A binder for this site on PTS sugar transporter subunit IIA from Leptotrichiaceae faces a mixed surface. Leucines and isoleucines on helices and loops lie among arginines and a histidine, so covering the hydrophobic patches risks taking water away from the polar groups beside them.

Target sequence: MKKITDYLKVETVNLNLEAKDKKAVLKELFEQLQNSSEITDKSKCYEDLLEREKLGSTGIGEGFAIPHAKSDFVKELIMTVGISKNPIEYDAVDGKPVNIFFMFLSPNELSQEYLILLAKISRFIREPNFKSELLSAKSKEEIAEILLSKEED

Starting nanobody: QVQLVESGGGLVQAGGSLRLSCAASESLFNLYTLGWFRQAPGPEREFVATIRGDGGLIYYRNSVKGRFTISRDNAKNTVYLQMNNMKPEDTAVYYCAAGPDIIGKRAEQYEYWGQGTQVTVSS

Predicted complex (target, then binder):
Amino acid sequence: MKKITDYLKVETVNLNLEAKDKKAVLKELFEQLQNSSEITDKSKCYEDLLEREKLGSTGIGEGFAIPHAKSDFVKELIMTVGISKNPIEYDAVDGKPVNIFFMFLSPNELSQEYLILLAKISRFIREPNFKSELLSAKSKEEIAEILLSKEED
Amino acid sequence: QVQLVESGGGLVQAGGSLRLSCAASESLFNLYTLGWFRQAPGPEREFVATIRGDGGLIYYRNSVKGRFTISRDNAKNTVYLQMNNMKPEDTAVYYCAAGPDIIGKRAEQYEYWGQGTQVTVSS
Repeated sequence: MKKITDYLKVETVNLNLEAKDKKAVLKELFEQLQNSSEITDKSKCYEDLLEREKLGSTGIGEGFAIPHAKSDFVKELIMTVGISKNPIEYDAVDGKPVNIFFMFLSPNELSQEYLILLAKISRFIREPNFKSELLSAKSKEEIAEILLSKEED
Repeated sequence: QVQLVESGGGLVQAGGSLRLSCAASESLFNLYTLGWFRQAPGPEREFVATIRGDGGLIYYRNSVKGRFTISRDNAKNTVYLQMNNMKPEDTAVYYCAAGPDIIGKRAEQYEYWGQGTQVTVSS
């Protein structure tokens, strides 16, 4: 059974996002993943991400967002993490700005893996210290360790 | 066998209450976002409330906040919509829906739909 860290492109993790608004952060996050071998068409994959976001904000509250899309232009489920020290206005469902982004891209045919990943992320977000642990992380590897530790619960 | 079956619709006077039920297949109930949409005369089904399968993420249309409550019963694979202080503008066919996205306020994000149950609020 694959773990959440099997989807995470750890080398792409960004602890210091520079974007200042929603459009810029979506671009910055996608640029973290765009050179991954799993992406077969950068422009079309990025358009799929933007089209999903148009359906409604992926800012799920309490400082988290999960920008994501299903796309014919990615071969495997992949994920990256971005952290902004400055809160970003993201039209989140609770009206609060966002500091922590989980972005993932999935092939259309991987529905079960996609659903399981979404369930894991939504569970972690509700755990009381998860946000502060991520904000305190000093390295990309520390992000992966935090996610792995939450998966065992 | 993927199914969503609504029940509990009917006639209620303004200010009254009604509870809708949606029995869901185990696979939908456990992995999908479940939600209630409604359709008054007109082309569009409008979002009412959603609950992620584990019960952790709940969202409401602003016009029903404080009046409607979505909940789930894991033993029965059933989602409820408790509708209190009902108003004539709540009159609609109410649909249970299931979709794969963790947040889904638009009907096109939902893959499975029940047959609908009529709710009528008389003044």

All effects on binding described here come from computed structures, not from experiments. Residues are numbered sequentially along each chain, and each candidate changes the running best, initially the starting nanobody.

The first candidate, Leu31Ile + Ile102Tyr, alters a CDR1 leucine resting on target Leu115 and a CDR3 isoleucine against target Ile66 and Leu118. Predicted affinity is far lower, and no reliable bound arrangement emerges. Tyrosine may be too bulky here, though either change could be responsible.

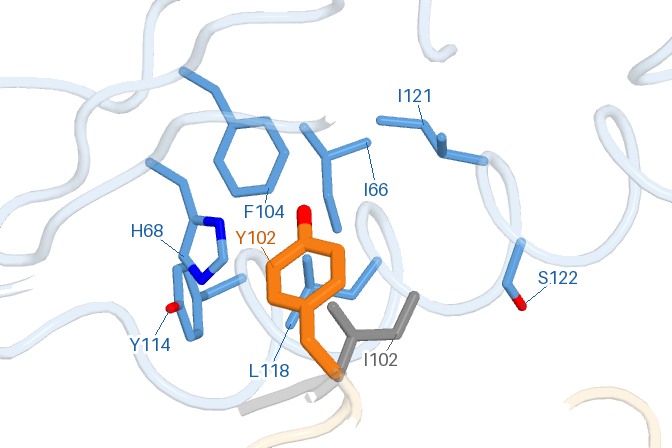
Ile102Tyr overlaid on the earlier pose near target Ile66 and Leu118, with the old side chain gray, the new one orange and target residues blue. Each close-up shows one of several predicted models, with close polar atoms joined by dashes; some don't hold up in repeat predictions, and the text doesn't count them.

In Gly56Phe + Asp101Asn, the CDR2 glycine grazes target Arg126, while the CDR3 aspartate forms a salt bridge with target Arg52 and a hydrogen bond with His68. The calculation strongly disfavors the pair and cannot place the nanobody with confidence. Asparagine keeps aspartate's shape without its charge, a plausible cause, but the added ring may also interfere.

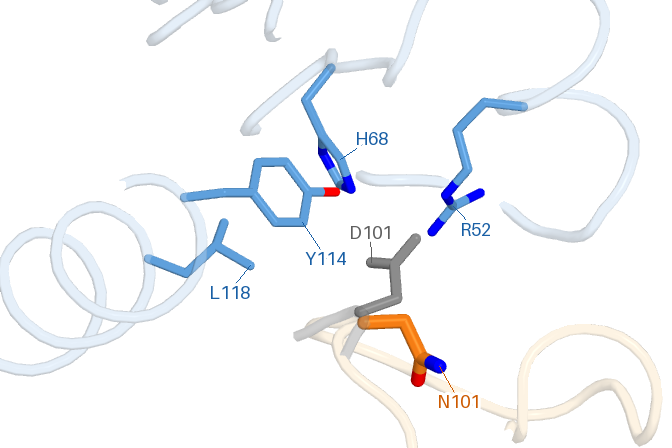
Asp101Asn overlaid on the earlier pose beside target Arg52 and His68.

Tyr59Val + Gln109Tyr replaces a CDR2 tyrosine, which touches target Val93 and hydrogen-bonds to the Ile60 backbone, and a CDR3 glutamine lying on target Leu55. It underperforms badly in silico. The resulting complex is too uncertain for contacts to explain why.

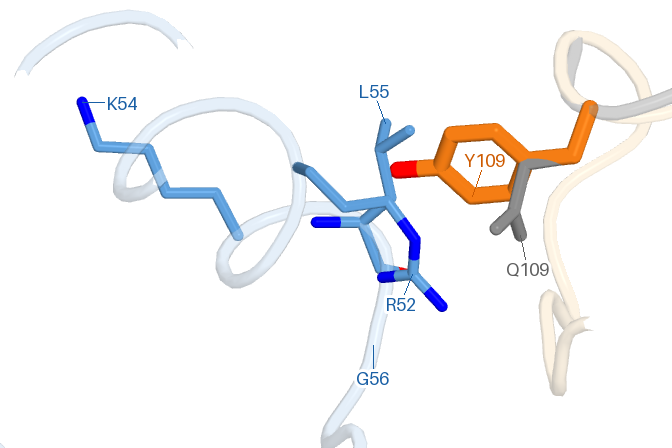
Gln109Tyr overlaid on the earlier pose near target Arg52 and Leu55.

Pro100Met changes a CDR3 proline that only brushes target Tyr114, Leu115 and Leu118. The modelled interaction gets stronger, and the change is carried forward. Methionine settles against target Leu115, probably because its longer, flexible side chain reaches hydrophobic surface that proline cannot cover.

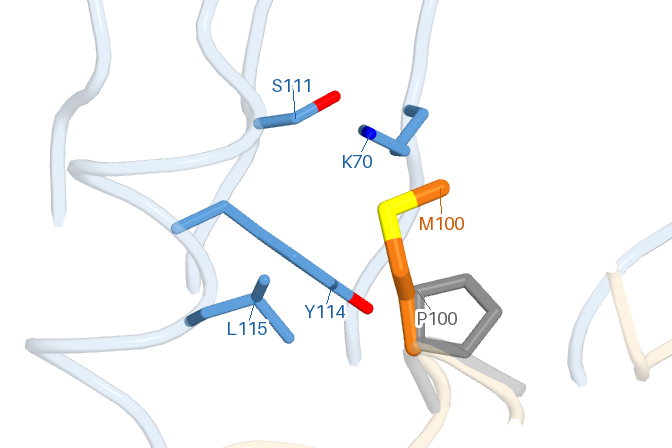
Pro100Met with target Ser111, Tyr114 and Leu115.

Next comes Arg52Phe + Ile102Pro. The nanobody's own Arg52, in CDR2, skims target Leu118, Ala119 and Ser122, while its Ile102 contacts target Ile66, Leu118 and Ser122. Predicted affinity is much higher, and both changes join the running best. Phe52 lies on target Leu115, Leu118 and Ala119, and Pro102 on target His68 and Leu118. Nanobody Ile103 gains target Ile66 and His68, although nanobody Asp54 loses its salt bridge to target Arg126. A ring likely suits this nonpolar helix face better than a charge, and proline may steady the loop, but their shares are not separated.

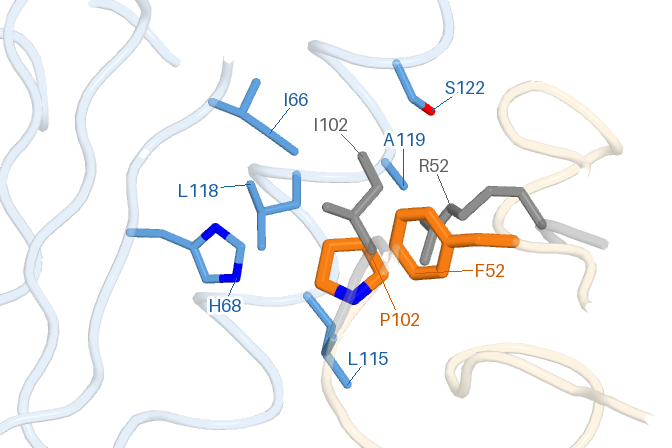
Arg52Phe and Ile102Pro among target His68, Leu115, Leu118 and Ala119.

Tyr59Ile removes the tyrosine that reaches the target's Ile60 backbone and Val93. It is predicted to be harmless but no better, and is not kept. Isoleucine retains the Val93 contact without the hydrogen bond, suggesting that this bond contributes little.

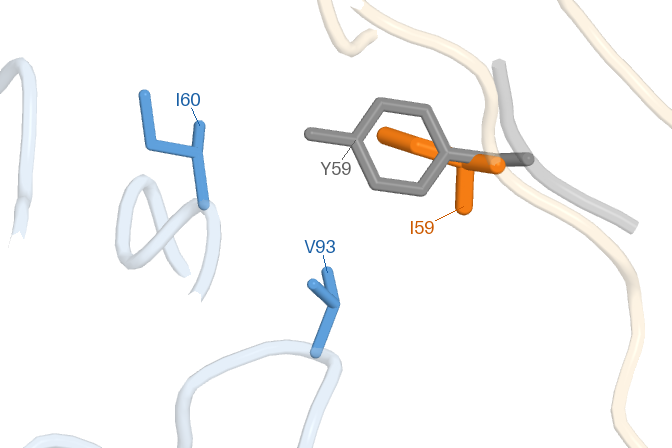
Tyr59Ile beside target Ile60 and Val93.

Ile103Ala shortens a CDR3 side chain nestled among target Thr58, Ile60, Ile66 and His68. The modelled interaction gets far weaker. Alanine makes only glancing contact with target Arg52 and Ser57, so lost hydrophobic burial is the likely cost.

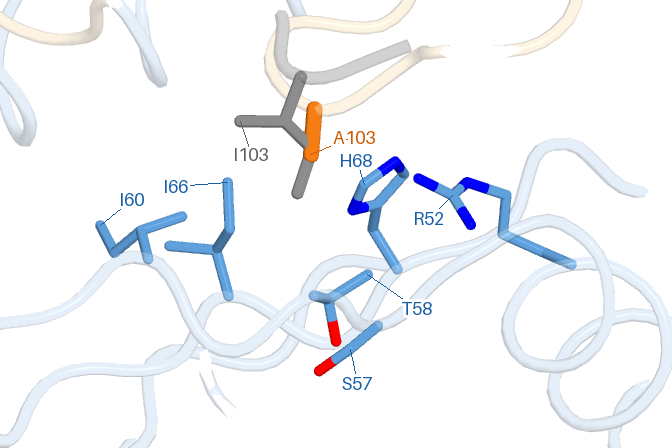
Ile103Ala with target Thr58, Ile60, Ile66 and His68.

Tyr59Leu + Gln109Tyr alters the tyrosine at target Ile60 and Val93 and the glutamine at target Leu55. This candidate is heavily disfavored by the calculation. Leu59 still touches target Val93, and Tyr109 meets target Arg52 as well as Leu55. Since isoleucine is tolerated at 59, suspicion falls on the ring at 109, without proof.

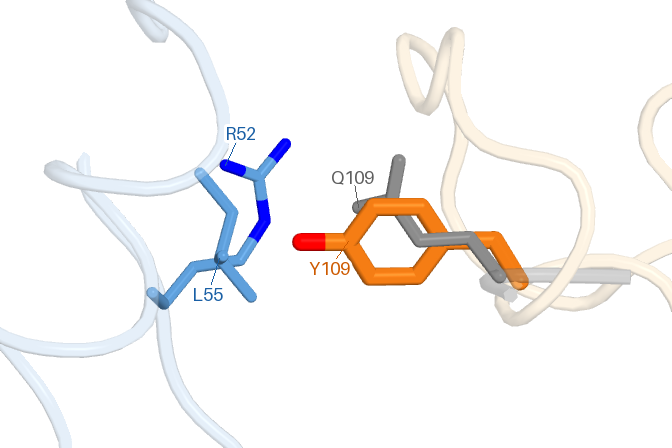
Gln109Tyr next to target Arg52 and Leu55.

Tyr59Leu + Asp101Ser pairs the same tyrosine replacement with a change to the aspartate that engages target Arg52 and His68. Predicted affinity is much lower. No dependable pose is found, perhaps because serine is short and neutral and cannot sustain the salt bridge.

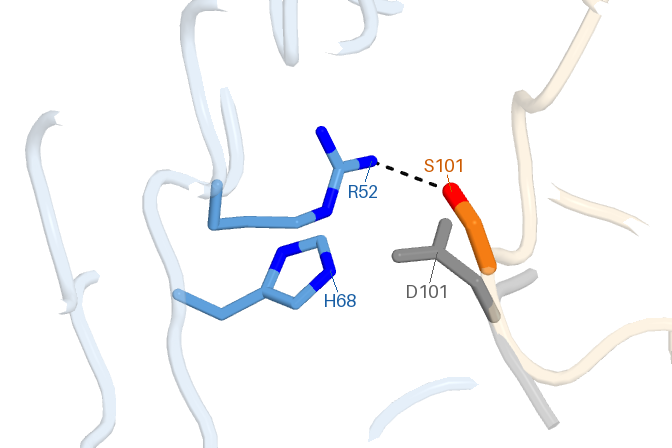
Asp101Ser with target Arg52 and His68.

Phe52Gly + Tyr59Gln takes one ring off target Leu115, Leu118 and Ala119 and another off Ile60 and Val93. The pair underperforms in silico. Gly52 has no consistent partner and Gln59 hardly reaches target Val93. Nanobody Asp54 now bonds to target Ser122 and Arg126, apparently too little to repay the lost packing.

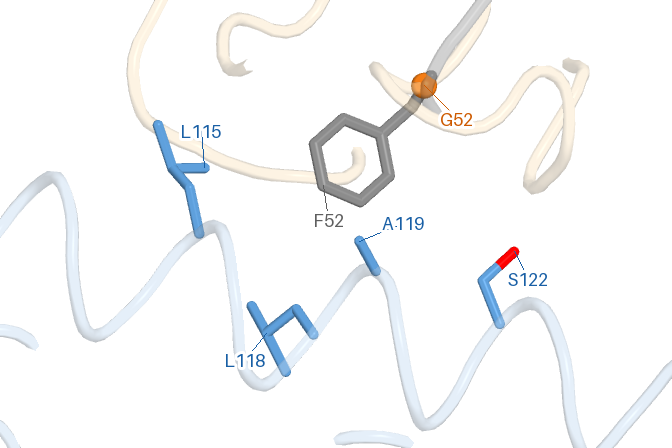
Phe52Gly facing target Leu115, Leu118, Ala119 and Ser122.

Met100Tyr exchanges the methionine now lying against target Ser111 and Leu115. Predicted affinity is essentially unchanged, so methionine stays. Tyrosine touches the same residues, and nanobody Tyr32 gains target Leu115, suggesting that either large side chain can cover this spot.

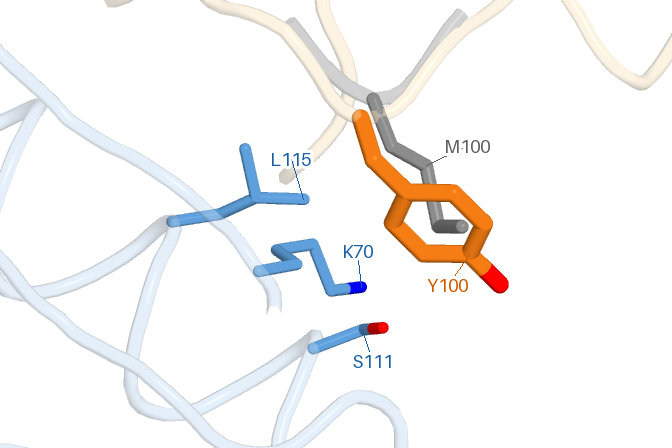
Met100Tyr near target Lys70, Ser111 and Leu115.

Asp101Arg reverses the charge that faces target Arg52 and His68. The change is predicted to be very harmful, leaving no trustworthy pose. A long cation probably repels the target arginine, and loss of the carboxylate would also account for the asparagine and serine results.

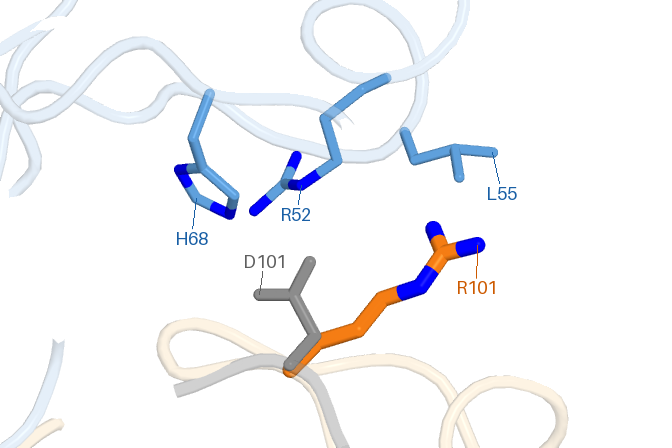
Asp101Arg with target Arg52, Leu55 and His68.

Asp101Trp + Ile103His replaces that same salt-bridging aspartate and the isoleucine set among target Thr58, Ile60, Ile66 and His68. The modelled interaction becomes much weaker, and the nanobody's placement is uncertain. Lost charge pairing and a more polar residue in a hydrophobic recess could both contribute.

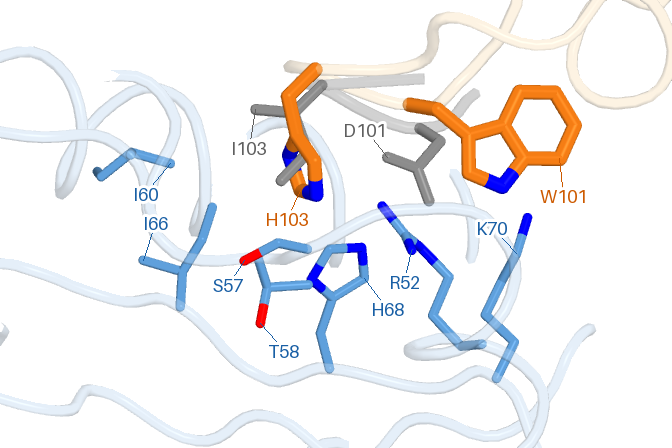
Asp101Trp and Ile103His overlaid on the earlier pose near target Arg52, Ile60, Ile66 and His68.

Phe52Tyr + Ile103Val adds a hydroxyl to the ring on target Leu115, Leu118 and Ala119, and trims a carbon from the isoleucine in that recess. The calculation disfavors it by a wide margin. Tyr52 hydrogen-bonds to the target's Leu115 backbone, while Val103 keeps target Thr58 and Ile60 but loses Ile66 and His68. Incomplete filling would echo the alanine result, though burying a hydroxyl may also be costly.

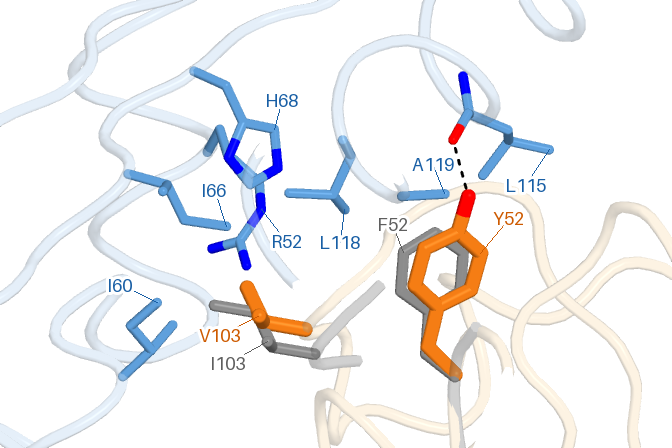
Phe52Tyr and Ile103Val with target Ile60, Ile66, His68 and Leu115.

Gly55Val + Glu108Asp involves a CDR2 glycine just within reach of target Arg126 and a CDR3 glutamate grazing target Leu55. Predicted affinity is lower. Val55 and the nanobody's Gly56 backbone both engage target Arg126, while Asp108 finds no lasting partner. These contacts do not readily explain the decline.

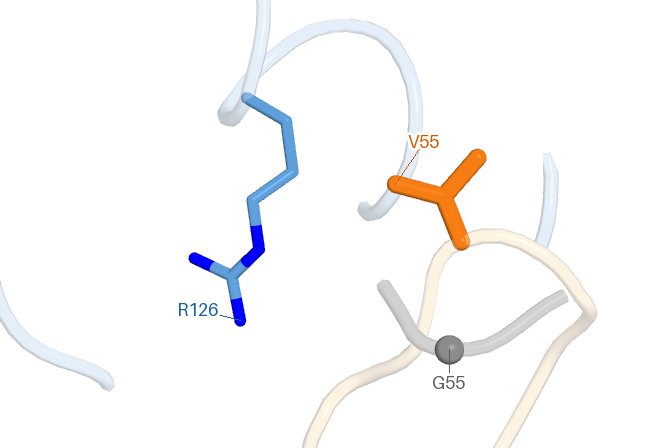
Gly55Val beside target Arg126.

Gly56Asp + Tyr59Phe changes a glycine that skims target Ser122 and Arg126, along with the tyrosine at target Ile60 and Val93. It outperforms the running best in silico and takes its place. Asp56 lies against target Ser122, Arg123 and Arg126, and Phe59 against target Ile60 and Val93, without the hydrogen bond. The acid plausibly complements the arginines, although no salt bridge appears and neither change is tested alone.

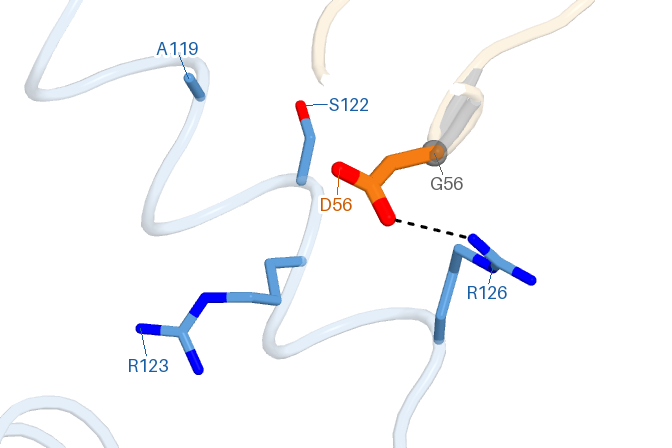
Gly56Asp with target Ser122, Arg123 and Arg126.

Phe59Tyr + Gln109His restores the hydroxyl on the ring touching target Ile60 and Val93 and replaces the glutamine on target Leu55. Together they are predicted to be very harmful. Tyr59 keeps only Val93, while His109 still meets Leu55. Tyrosine served at 59 in earlier designs, so a ring at 109 is again the likelier cause.

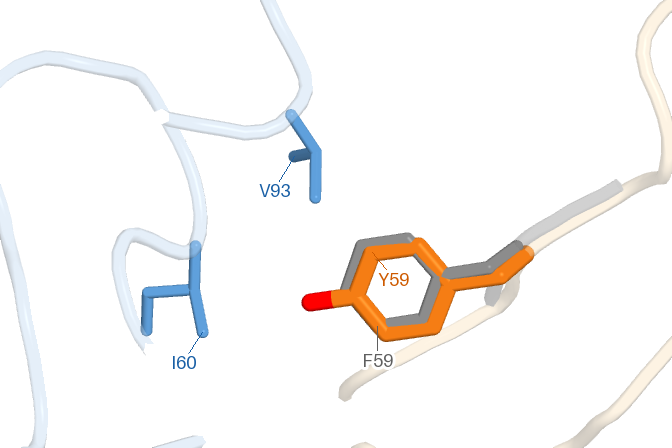
Phe59Tyr near target Ile60 and Val93.

Phe52Leu + Phe59Trp swaps the ring spanning target Leu115, Leu118, Ala119 and Ser122 and the one on Ile60 and Val93. The modelled interaction is far weaker. Leu52 holds only Leu115 and Ala119, Trp59 keeps its predecessor's partners, and nanobody Leu31 and Tyr32 lose target Leu115. Reduced helix coverage may be responsible, or the larger tryptophan may shift the fit.

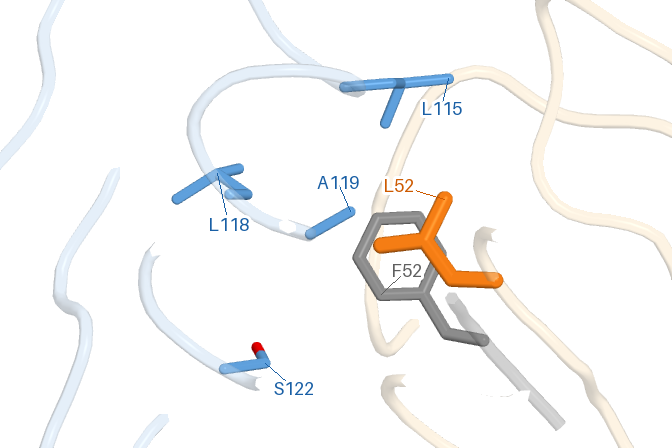
Phe52Leu facing target Leu115, Leu118, Ala119 and Ser122.

The best design overall carries Arg52Phe + Gly56Asp + Tyr59Phe + Pro100Met + Ile102Pro, with a confidently modelled interface and far higher predicted affinity than the start.

Its sequence: QVQLVESGGGLVQAGGSLRLSCAASESLFNLYTLGWFRQAPGPEREFVATIFGDGDLIFYRNSVKGRFTISRDNAKNTVYLQMNNMKPEDTAVYYCAAGMDPIGKRAEQYEYWGQGTQVTVSS

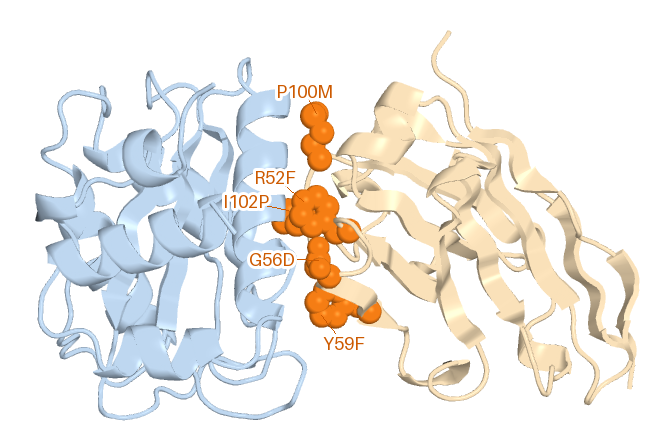
The whole final complex, with the target pale blue, the nanobody pale orange and side chains that differ from the start as orange spheres.

The predictions favor a binder anchored by Asp101, pairing with target Arg52 and His68, and Ile103, filling the space among target Thr58, Ile60, Ile66 and His68. Along the target helix bearing Leu115 and Leu118, they favor methionine or tyrosine at binder position 100 and the combination of Phe52 with Pro102. Binder Asp56 near the target's Arg123 and Arg126 is favored together with Phe59, where hydrophobic contact seems to matter more than hydrogen bonding. They argue against losing the acid at 101 or shrinking 103 and, on the evidence of paired changes only, against replacing Phe52 or putting a ring in place of Gln109.